# Tuning an antibody Fv against a phosphopantetheine attachment site

The target is a phosphopantetheine attachment site from Alphaproteobacteria.

Target sequence: MPAHDLTPRRCWDALLEAVTEILDDLGEEPGDMTRQTQINADLGLSSVEAIHLAITLENRLHIALRFEDLAVRDGDYVDDLALGEIHDFVLKSADIAVEAE

Starting Fv, numbered sequentially along each chain: VH: EVQLVESGGGLVQPGGSLRLSCAASGYTFSNHDINWVRQAPGKGLEWVGWINPRSGRTTYAADFKRRFTFSLDTSKSTAYLQMNSLRAEDTAVYYCAKRMSGEYFSNTAFAVWGQGTLVTVSS VL: DIQLTQSPSSLSASVGDRVTITCSASQDIDEDLNWYQQKPGKAPKVLIYFASDLYSGVPSRFSGSGSGTDFTLTISSLQPEDFATYYCQQTFDTPWTFGQGTKVEIK

Predicted complex (target, then binder):
């Protein structure tokens, strides 16, 4: 998918589809997902699944994601990530401007 | 049929406590957050917060987090709102609400609401 | 907190009129805005989600538009059952907030 076709909504949908696919591979239903949903505390995803998620998003959105910029703060891995944080990171990494409003 | 039914409202004095119930039916309880929304007489809607039935995690609007507590009884598919140190301004109809089913990738609109239960805080 | 300001606060209209209600957010909320209808003594009912998507069973005379900070609910031809109060709601960041409401009354 060319970068000029990416919108905040399309990136959000891609994120939820990727999370849902990972959960399905683990035999789990996703339940409700919001910007506040935490991938570990709410969805039970480990750091391994978080790396898988990043790779999946890179492949589906045709963008480069620097996982360490998302997952590492002050030299340590973060405890958890909210879906909203991941979405914001995807938008920043894709250099997506908000569509004309 | 998906339903939410609130109960437990009534008259209570300032400083008192009251527990509201939200009984859910017609869907997999653990799949959807239960949101609490209140409406003072003649006023608009105010989000109180939500509880995730799977993880037990909660989020409260700041005005409520010291006095209100969400909890669950998953065996009864029921959510609870414990209200303490009640004030006159807590007088409102209290609703529970849930989002649309998963066909919309967990969009955030409240598609199912209970009928509401009135809490009156008065001397 | 994200404030939502609806305009107008109330309006009077006749059956058949085109009615437009706006909702302005204090910050960019993408398309994370919903519209509800509420009649006296009843719970709200969702009309529109994600700014522009019509909820199942809602008449096609209702439509929503906008993104970012400025959103509009339109009723193309007002019907007798549409006299109600309308609320916008953002679900971008907690606390999730509602607009103050717009009351649509018969003229």
């Amino acid at each position: 998918m060319p970068a000029h076709d990416l919108t905040p909504r399309r990136c959000w949908d891609a994120l939820l589809e990727a999370v849902t696919e990972i959960l399905d591979d683990l035999g789990e239903e996703p339940g409700d997902m919001t910007r506040q949903t935490q991938i570990n505390a709410d969805l039970g995803l480990s750091s391994v699944e978080a790396i898988h998620l990043a790779i999946t998003l890179e492949n589906r959105l045709h963008i480069a994601l620097r996982f360490e910029d998302l997952a590492v703060r002050d030299g340590d891995y973060v405890d958890d990530l909210a879906l909203g944080e991941i979405h914001d990171f995807v938008l920043k990494s894709a250099d997506i401007a908000v569509e004309a409003e | 049929e998906v339903q939410l039914v609130e109960s437990g409202g009534g008259l209570v004095q300032p400083g008192g406590s009251l527990r509201l119930s939200c009984a859910a039916s017609g869907y997999t309880f653990s799949n959807h957050d239960i949101n609490w929304v209140r409406q003072a007489p003649g006023k608009g809607l105010e989000w109180v917060g939500w509880i995730n039935p799977r993880s037990g995690r909660t989020t409260y609007a700041a005005d409520f987090k010291r006095r209100f507590t969400f909890s669950l009884d998953t065996s009864k598919s029921t959510a609870y709102l414990q209200m303490n140190s009640l004030r006159a301004e807590d007088t409102a109809v209290y609703y529970c609400a849930k989002r649309m089913s998963g066909e919309y990738f967990s969009n955030t609109a409240f598609a199912v609401w209970g009928q509401g239960t009135l809490v009156t805080v008065s001397s | 907190d994200i404030q939502l300001t609806q305009s107008p606060s109330s309006l009077s209209a006749s059956v058949g009129d085109r009615v437009t209600i706006t909702c302005s957010a204090s910050q960019d909320i993408d398309e994370d805005l919903n519209w509800y209808q509420q009649k006296p003594g009843k719970a709200p009912k969702v009309l529109i989600y994600f700014a522009s998507d019509l909820y199942s069973g809602v008449p096609s005379r209702f439509s929503g538009s906008g993104s970012g900070t400025d959103f509009t609910l339109t009723i193309s031809s007002l019907q007798p059952e549409d006299f109600a109060t309308y609320y916008c709601q953002q679900t971008f960041d907690t606390p999730w907030t509602f607009g103050q409401g717009t009351k649509v009354e018969i003229k």

All structures and outcomes here come from computation, not from measurement.

## 1. VH R57P + VL F92R

The first variant, VH R57P + VL F92R, is predicted to weaken binding greatly relative to the starting design, our initial template. In the template, VH Arg57 forms a salt bridge with target Asp42 and rests against Gln38, while VL Phe92 lies against target Arg35 and hydrogen-bonds through its backbone to Arg35 and Gln36.

The variant cannot be placed reliably on the target. Proline cannot form the salt bridge, and the new arginine would sit beside another positive charge, so either mutation could be responsible.

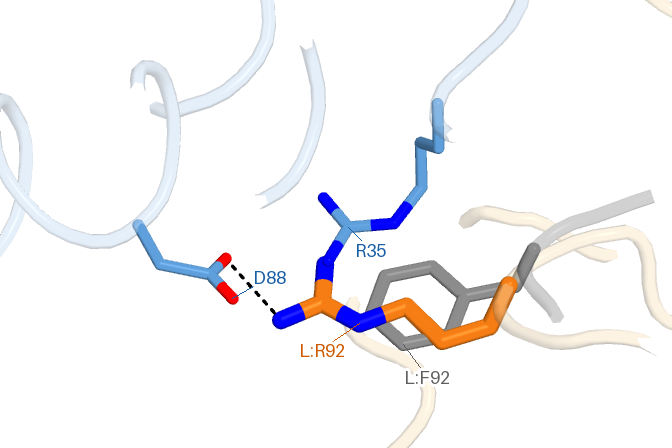
VL F92R beside target Arg35 and Asp88, with the old side chain in gray, the new one in orange and target residues in blue. Here and below, any dashes link polar atoms that lie close in one sampled model; the description keeps to bonds found in a majority of the models.

## 2. VH D33K + VL D32S

VH D33K + VL D32S comes out far behind in the prediction. VH Asp33 makes a backbone hydrogen bond to target Asp32 despite their like charges, and VL Asp32 only grazes target Arg35. Lysine looks like a way to turn repulsion into attraction, yet no dependable binding mode emerges, and the effects of the two mutations cannot be separated.

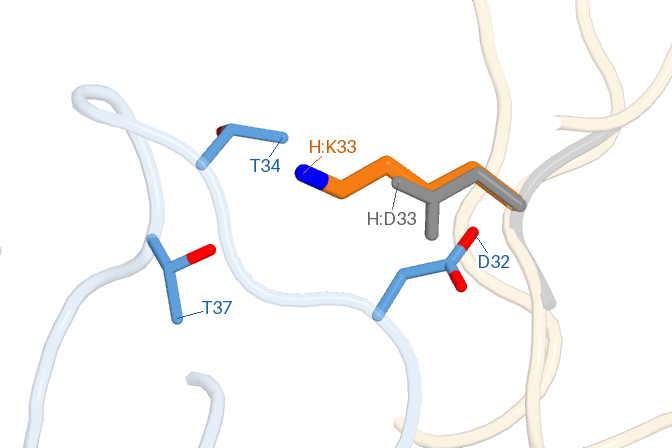
VH D33K, overlaid on the earlier pose, with target Asp32, Thr34 and Thr37.

## 3. VH S55I + VL D93Y

Together, VH S55I + VL D93Y are predicted to destabilize the complex. VH Ser55 hydrogen-bonds to target Asp42, which an isoleucine side chain cannot do, and VL Asp93 brushes target Gln36. Neither replacement finds a lasting contact. The Fv also shifts, and VL Phe92 loses its backbone hydrogen bond to target Arg35. The missing polar contacts are a plausible cause.

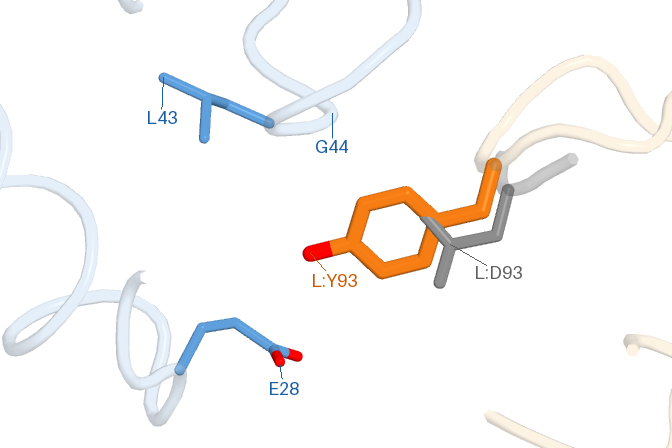
VL D93Y with target Glu28, Leu43 and Gly44, the old binder overlaid on the new pose.

## 4. VL T94Y

A large loss of binding strength is predicted for VL T94Y. The compact threonine sits against target Gln36, whereas the tyrosine variant has no trustworthy docked structure. There may simply be too little room here for an aromatic ring.

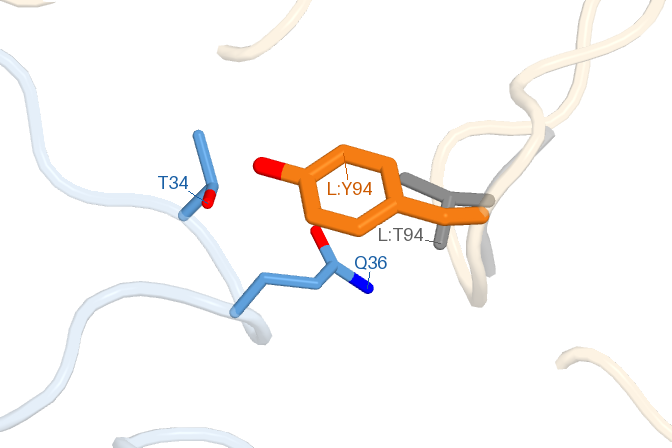
VL T94Y near target Thr34 and Gln36.

## 5. VH D33N + VL D32N

With VH D33N + VL D32N, the design falls far behind in the prediction. Asparagine keeps roughly the shape of aspartate and would remove the like-charge pairing of VH Asp33 with target Asp32, but the placement of the Fv becomes uncertain. At least one of these aspartates seems to matter in a way its contacts do not explain.

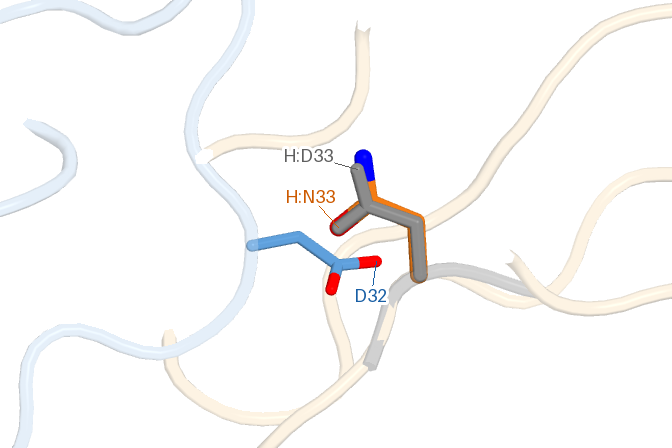
VH D33N, superimposed on the earlier pose, beside target Asp32.

## 6. VH F105H

VH F105H is predicted to strengthen binding, and this variant becomes the template. Phenylalanine lies against Leu16 and Glu17 on a target helix, while histidine only skims Trp12 and Leu16. A smaller, more polar ring may be easier to accommodate beside this partly acidic surface, though the lighter contact offers no clear explanation.

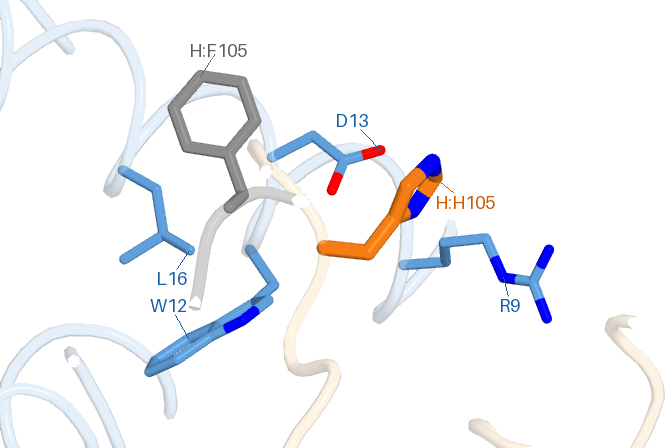
VH F105H with target Arg9, Trp12, Asp13 and Leu16, the old binder overlaid on the new pose.

## 7. VL F92Y

The prediction is essentially unchanged by VL F92Y, which is not kept. Tyrosine preserves both the packing against target Arg35 and the backbone hydrogen bonds to Arg35 and Gln36. The ring and main chain appear to do the work, with little added by the hydroxyl.

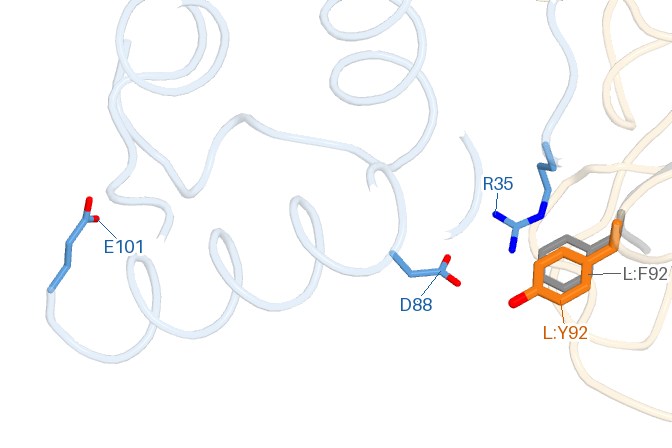
VL F92Y among target Arg35, Asp88 and Glu101.

## 8. VH H105F + VL D53F

VH H105F + VL D53F is predicted to destabilize the complex severely. VL Asp53 gives up its salt bridge to target Arg9, and both phenylalanines now lean on that arginine. VL Trp96 gains contact with target Gln36, evidently without making up the difference. Losing the charge pair is probably costly, but the variant also undoes the favorable VH F105H, so the blame may be shared.

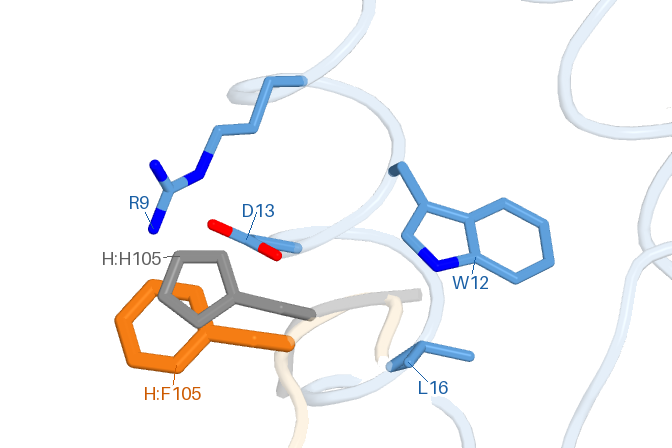
VH H105F near target Arg9, Trp12, Asp13 and Leu16.

## 9. VH R54Y

Predicted binding is much weaker with VH R54Y. Arginine donates a hydrogen bond to the backbone of target Glu29, and with tyrosine the Fv finds no convincing position. A flexible, positive side chain likely suits this acidic loop better than a rigid, neutral ring.

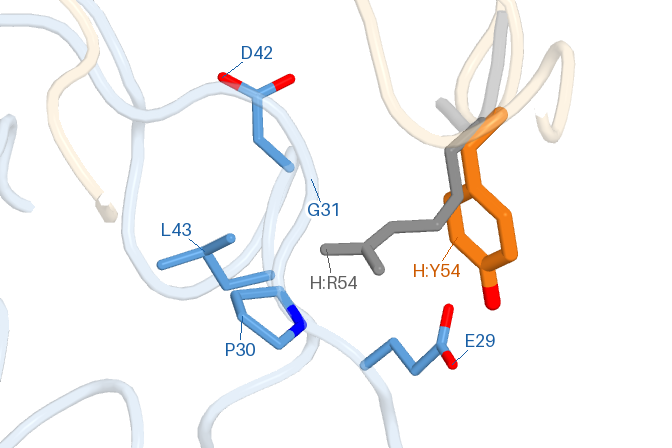
VH R54Y, overlaid on the earlier pose, with target Glu29, Pro30, Gly31, Asp42 and Leu43.

## 10. VH D33F

On its own, VH D33F comes out behind in the prediction. Phenylalanine keeps the backbone hydrogen bond to target Asp32, removes the like charge and adds packing against that residue. Those contacts do not account for the loss. Aspartate may help shape the antibody's own loops, which would fit the poor showing of the lysine and asparagine variants too.

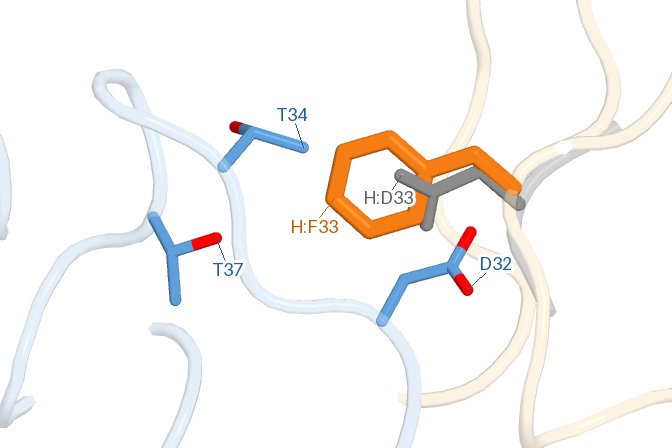
VH D33F beside target Asp32, Thr34 and Thr37.

## 11. VH S106Q + VL D28W

VH S106Q + VL D28W draws level with the template in the prediction and is set aside. VH Ser106 lightly touches target Trp12 and Leu16, while glutamine holds no consistent contact. In VL, the previously unengaged position 28 now reaches target Val98 and Glu99. The effects could cancel, or both could be negligible.

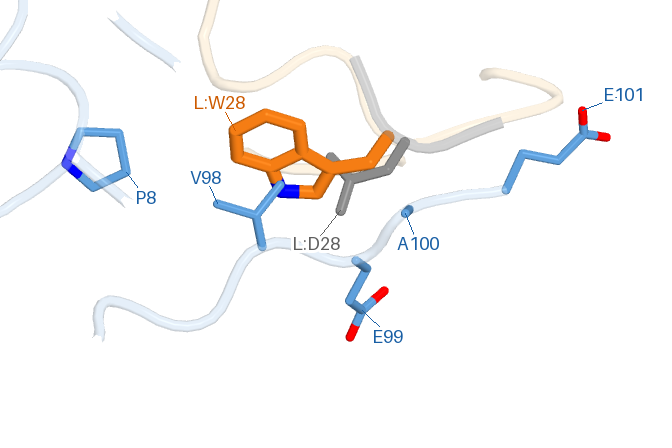
VL D28W with target Pro8 and the stretch from Val98 to Glu101.

## 12. VL S52D

VL S52D leaves predicted binding about where it is, so the template stands. Aspartate turns a glancing contact with target Arg9 into a salt bridge, and VL Trp96 picks up packing against target Gln36. Since VL Asp53 already pairs with that arginine, another acid may barely repay the cost of shedding its water.

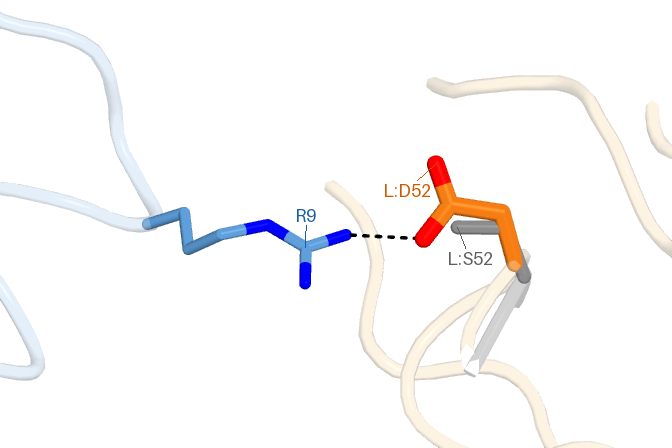
VL S52D next to target Arg9.

## 13. VL D30N

VL D30N is predicted to stabilize the complex and joins VH F105H in the template. Aspartate makes only marginal contact with target His87, whereas asparagine settles against target Pro8. A neutral amide is probably easier than a charged carboxylate to hold against proline's nonpolar ring.

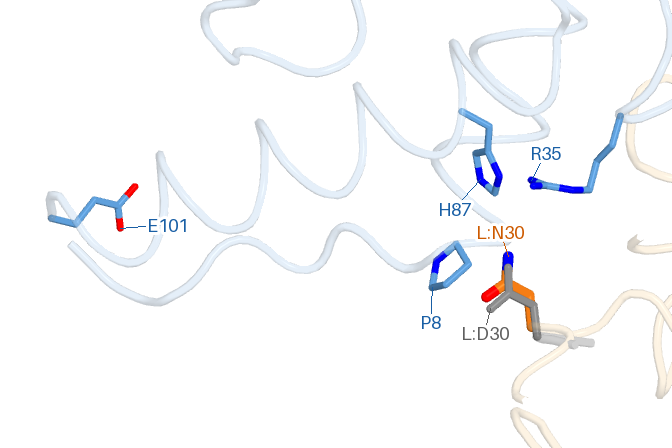
VL D30N among target Pro8, Arg35, His87 and Glu101.

## 14. VH H105L

The prediction shows no real difference for VH H105L, and the template keeps histidine. Leucine exchanges packing against target Asp13 for hydrophobic contact with Leu16 and Met33. Meanwhile, target Arg9 loses a salt bridge with VL Glu31 and a backbone hydrogen bond with VL Phe50. The gains and losses may roughly balance.

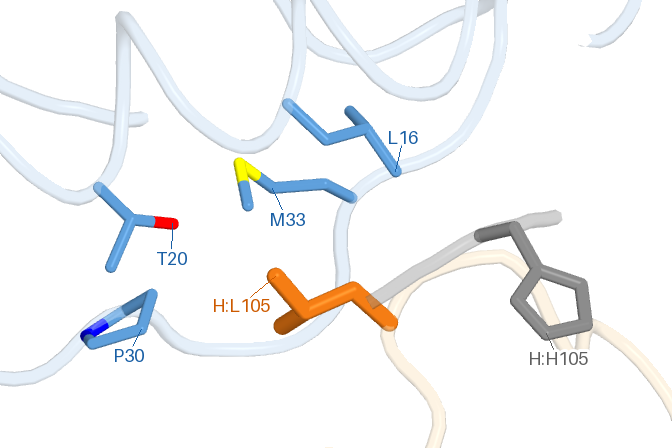
VH H105L with target Leu16, Thr20, Pro30 and Met33, the old binder overlaid on the new pose.

## 15. VH R57Q

VH R57Q is predicted to weaken binding. Arginine forms a salt bridge with target Asp42, lies against Gln38 and Asp42, and hydrogen-bonds to the backbone of Gln36. The shorter, neutral glutamine scarcely reaches target Ala41 and Asp42, and the salt bridge from VL Glu31 to target Arg9 also disappears. Both length and charge seem useful here, consistent with the earlier proline variant.

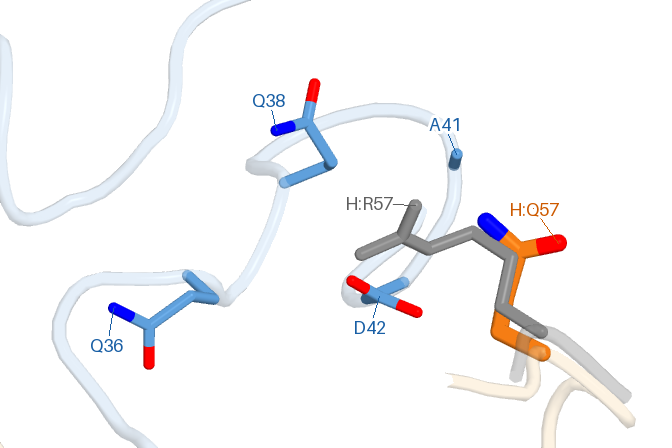
VH R57Q near target Gln36, Gln38, Ala41 and Asp42.

## 16. VH R99M + VH H105L

VH R99M + VH H105L comes out ahead in the prediction and becomes the template. VH Met99 gives up arginine's salt bridge to target Asp32 but still rests against it and adds contact with Thr34. VH Leu105 covers target Leu16 as well as Asp13, and VH Ser55 gains packing against target Asp42. Target Arg9 again loses its bonds to VL Glu31 and VL Phe50.

Leucine alone makes no clear difference on the same template, which points to methionine, either by itself or in concert with leucine. A flexible, nonpolar chain may be cheaper to bury here than a charged one.

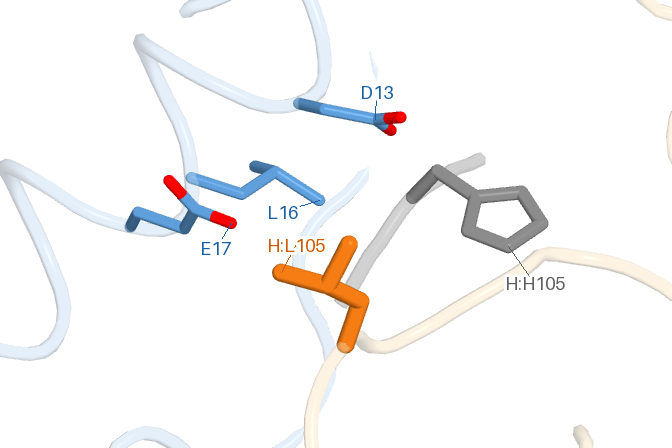
VH H105L with target Asp13, Leu16 and Glu17, the old binder superimposed on the new pose.

## 17. VL T91H

Predicted stability holds steady with VL T91H, which is not carried forward. Threonine grazes target Gln36, and histidine is similarly tentative with Arg35 and Gln36. VH Ser106 loses its hydrogen bond to the backbone of target Met33, at no evident net cost. VL position 91 appears to contribute little directly.

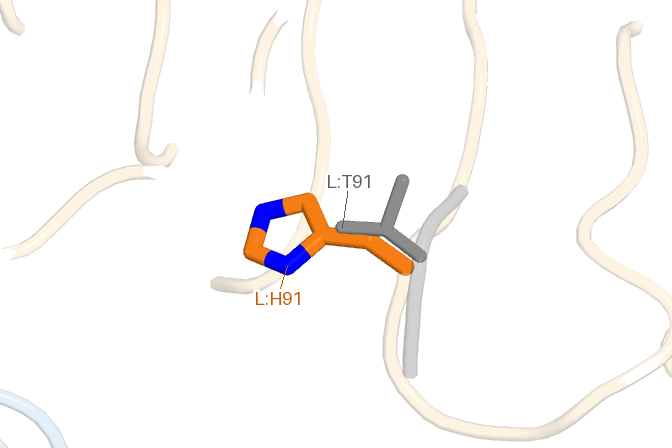
VL T91H, with no target residue near enough to show.

## 18. VL E31D

VL E31D roughly ties with the template in the prediction and is not adopted. Glutamate by now only brushes target Pro8 and Arg9, and the shorter aspartate retains a faint contact with Arg9. With the charge preserved and no salt bridge at stake, there is probably little to lose.

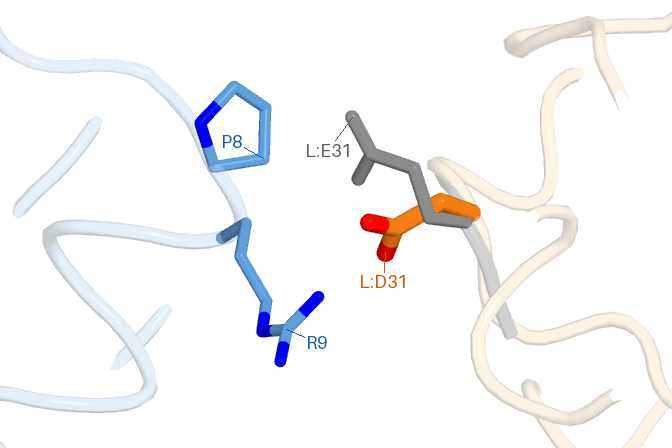
VL E31D beside target Pro8 and Arg9.

## The final design

The best design is variant 16, which carries VH R99M + VH F105L + VL D30N relative to the start. It comes out far ahead of the starting Fv in the prediction, and its interface is modelled with confidence.

Final Fv: VH: EVQLVESGGGLVQPGGSLRLSCAASGYTFSNHDINWVRQAPGKGLEWVGWINPRSGRTTYAADFKRRFTFSLDTSKSTAYLQMNSLRAEDTAVYYCAKMMSGEYLSNTAFAVWGQGTLVTVSS VL: DIQLTQSPSSLSASVGDRVTITCSASQDINEDLNWYQQKPGKAPKVLIYFASDLYSGVPSRFSGSGSGTDFTLTISSLQPEDFATYYCQQTFDTPWTFGQGTKVEIK

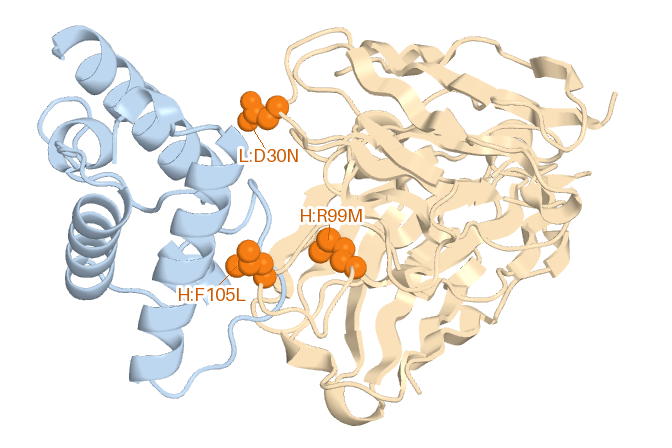
The final complex, with the target in pale blue, the binder in pale orange and side chains that differ from the start as orange spheres.

## What this target wants from a binder

The predictions favor a polar grip on the target's Glu29 to Asp42 stretch. VH Asn31, His32 and Asp33 hydrogen-bond to target Asp32, and VH Ser106 to the backbone of Met33. Target Asp42 is best served by a small hydrogen-bonding side chain at VH 55 and a long, positive one at VH 57. Arginine is also preferred over tyrosine at VH 54.

Packing completes that grip. Around target Thr34, Arg35 and Gln36, the favored arrangement has methionine at VH 99, an aromatic ring at VL 92 and a compact residue at VL 94, supported by VL Trp96 and VH Thr108. On the helix, it pairs target Arg9 with an acid at VL 53 and the ring of VL Phe50, and target Pro8 with a neutral amide at VL 30. At VH 105, histidine does better than phenylalanine, and leucine about matches histidine.

The predictions discourage a bulky ring at VL 94, removing the arginines at VH 54 and 57, and replacing VH Asp33, however awkward its charge looks. Nor do they reward every salt bridge: an extra one to target Arg9 brings no clear gain, and the best design trades the one at VH 99 for nonpolar packing.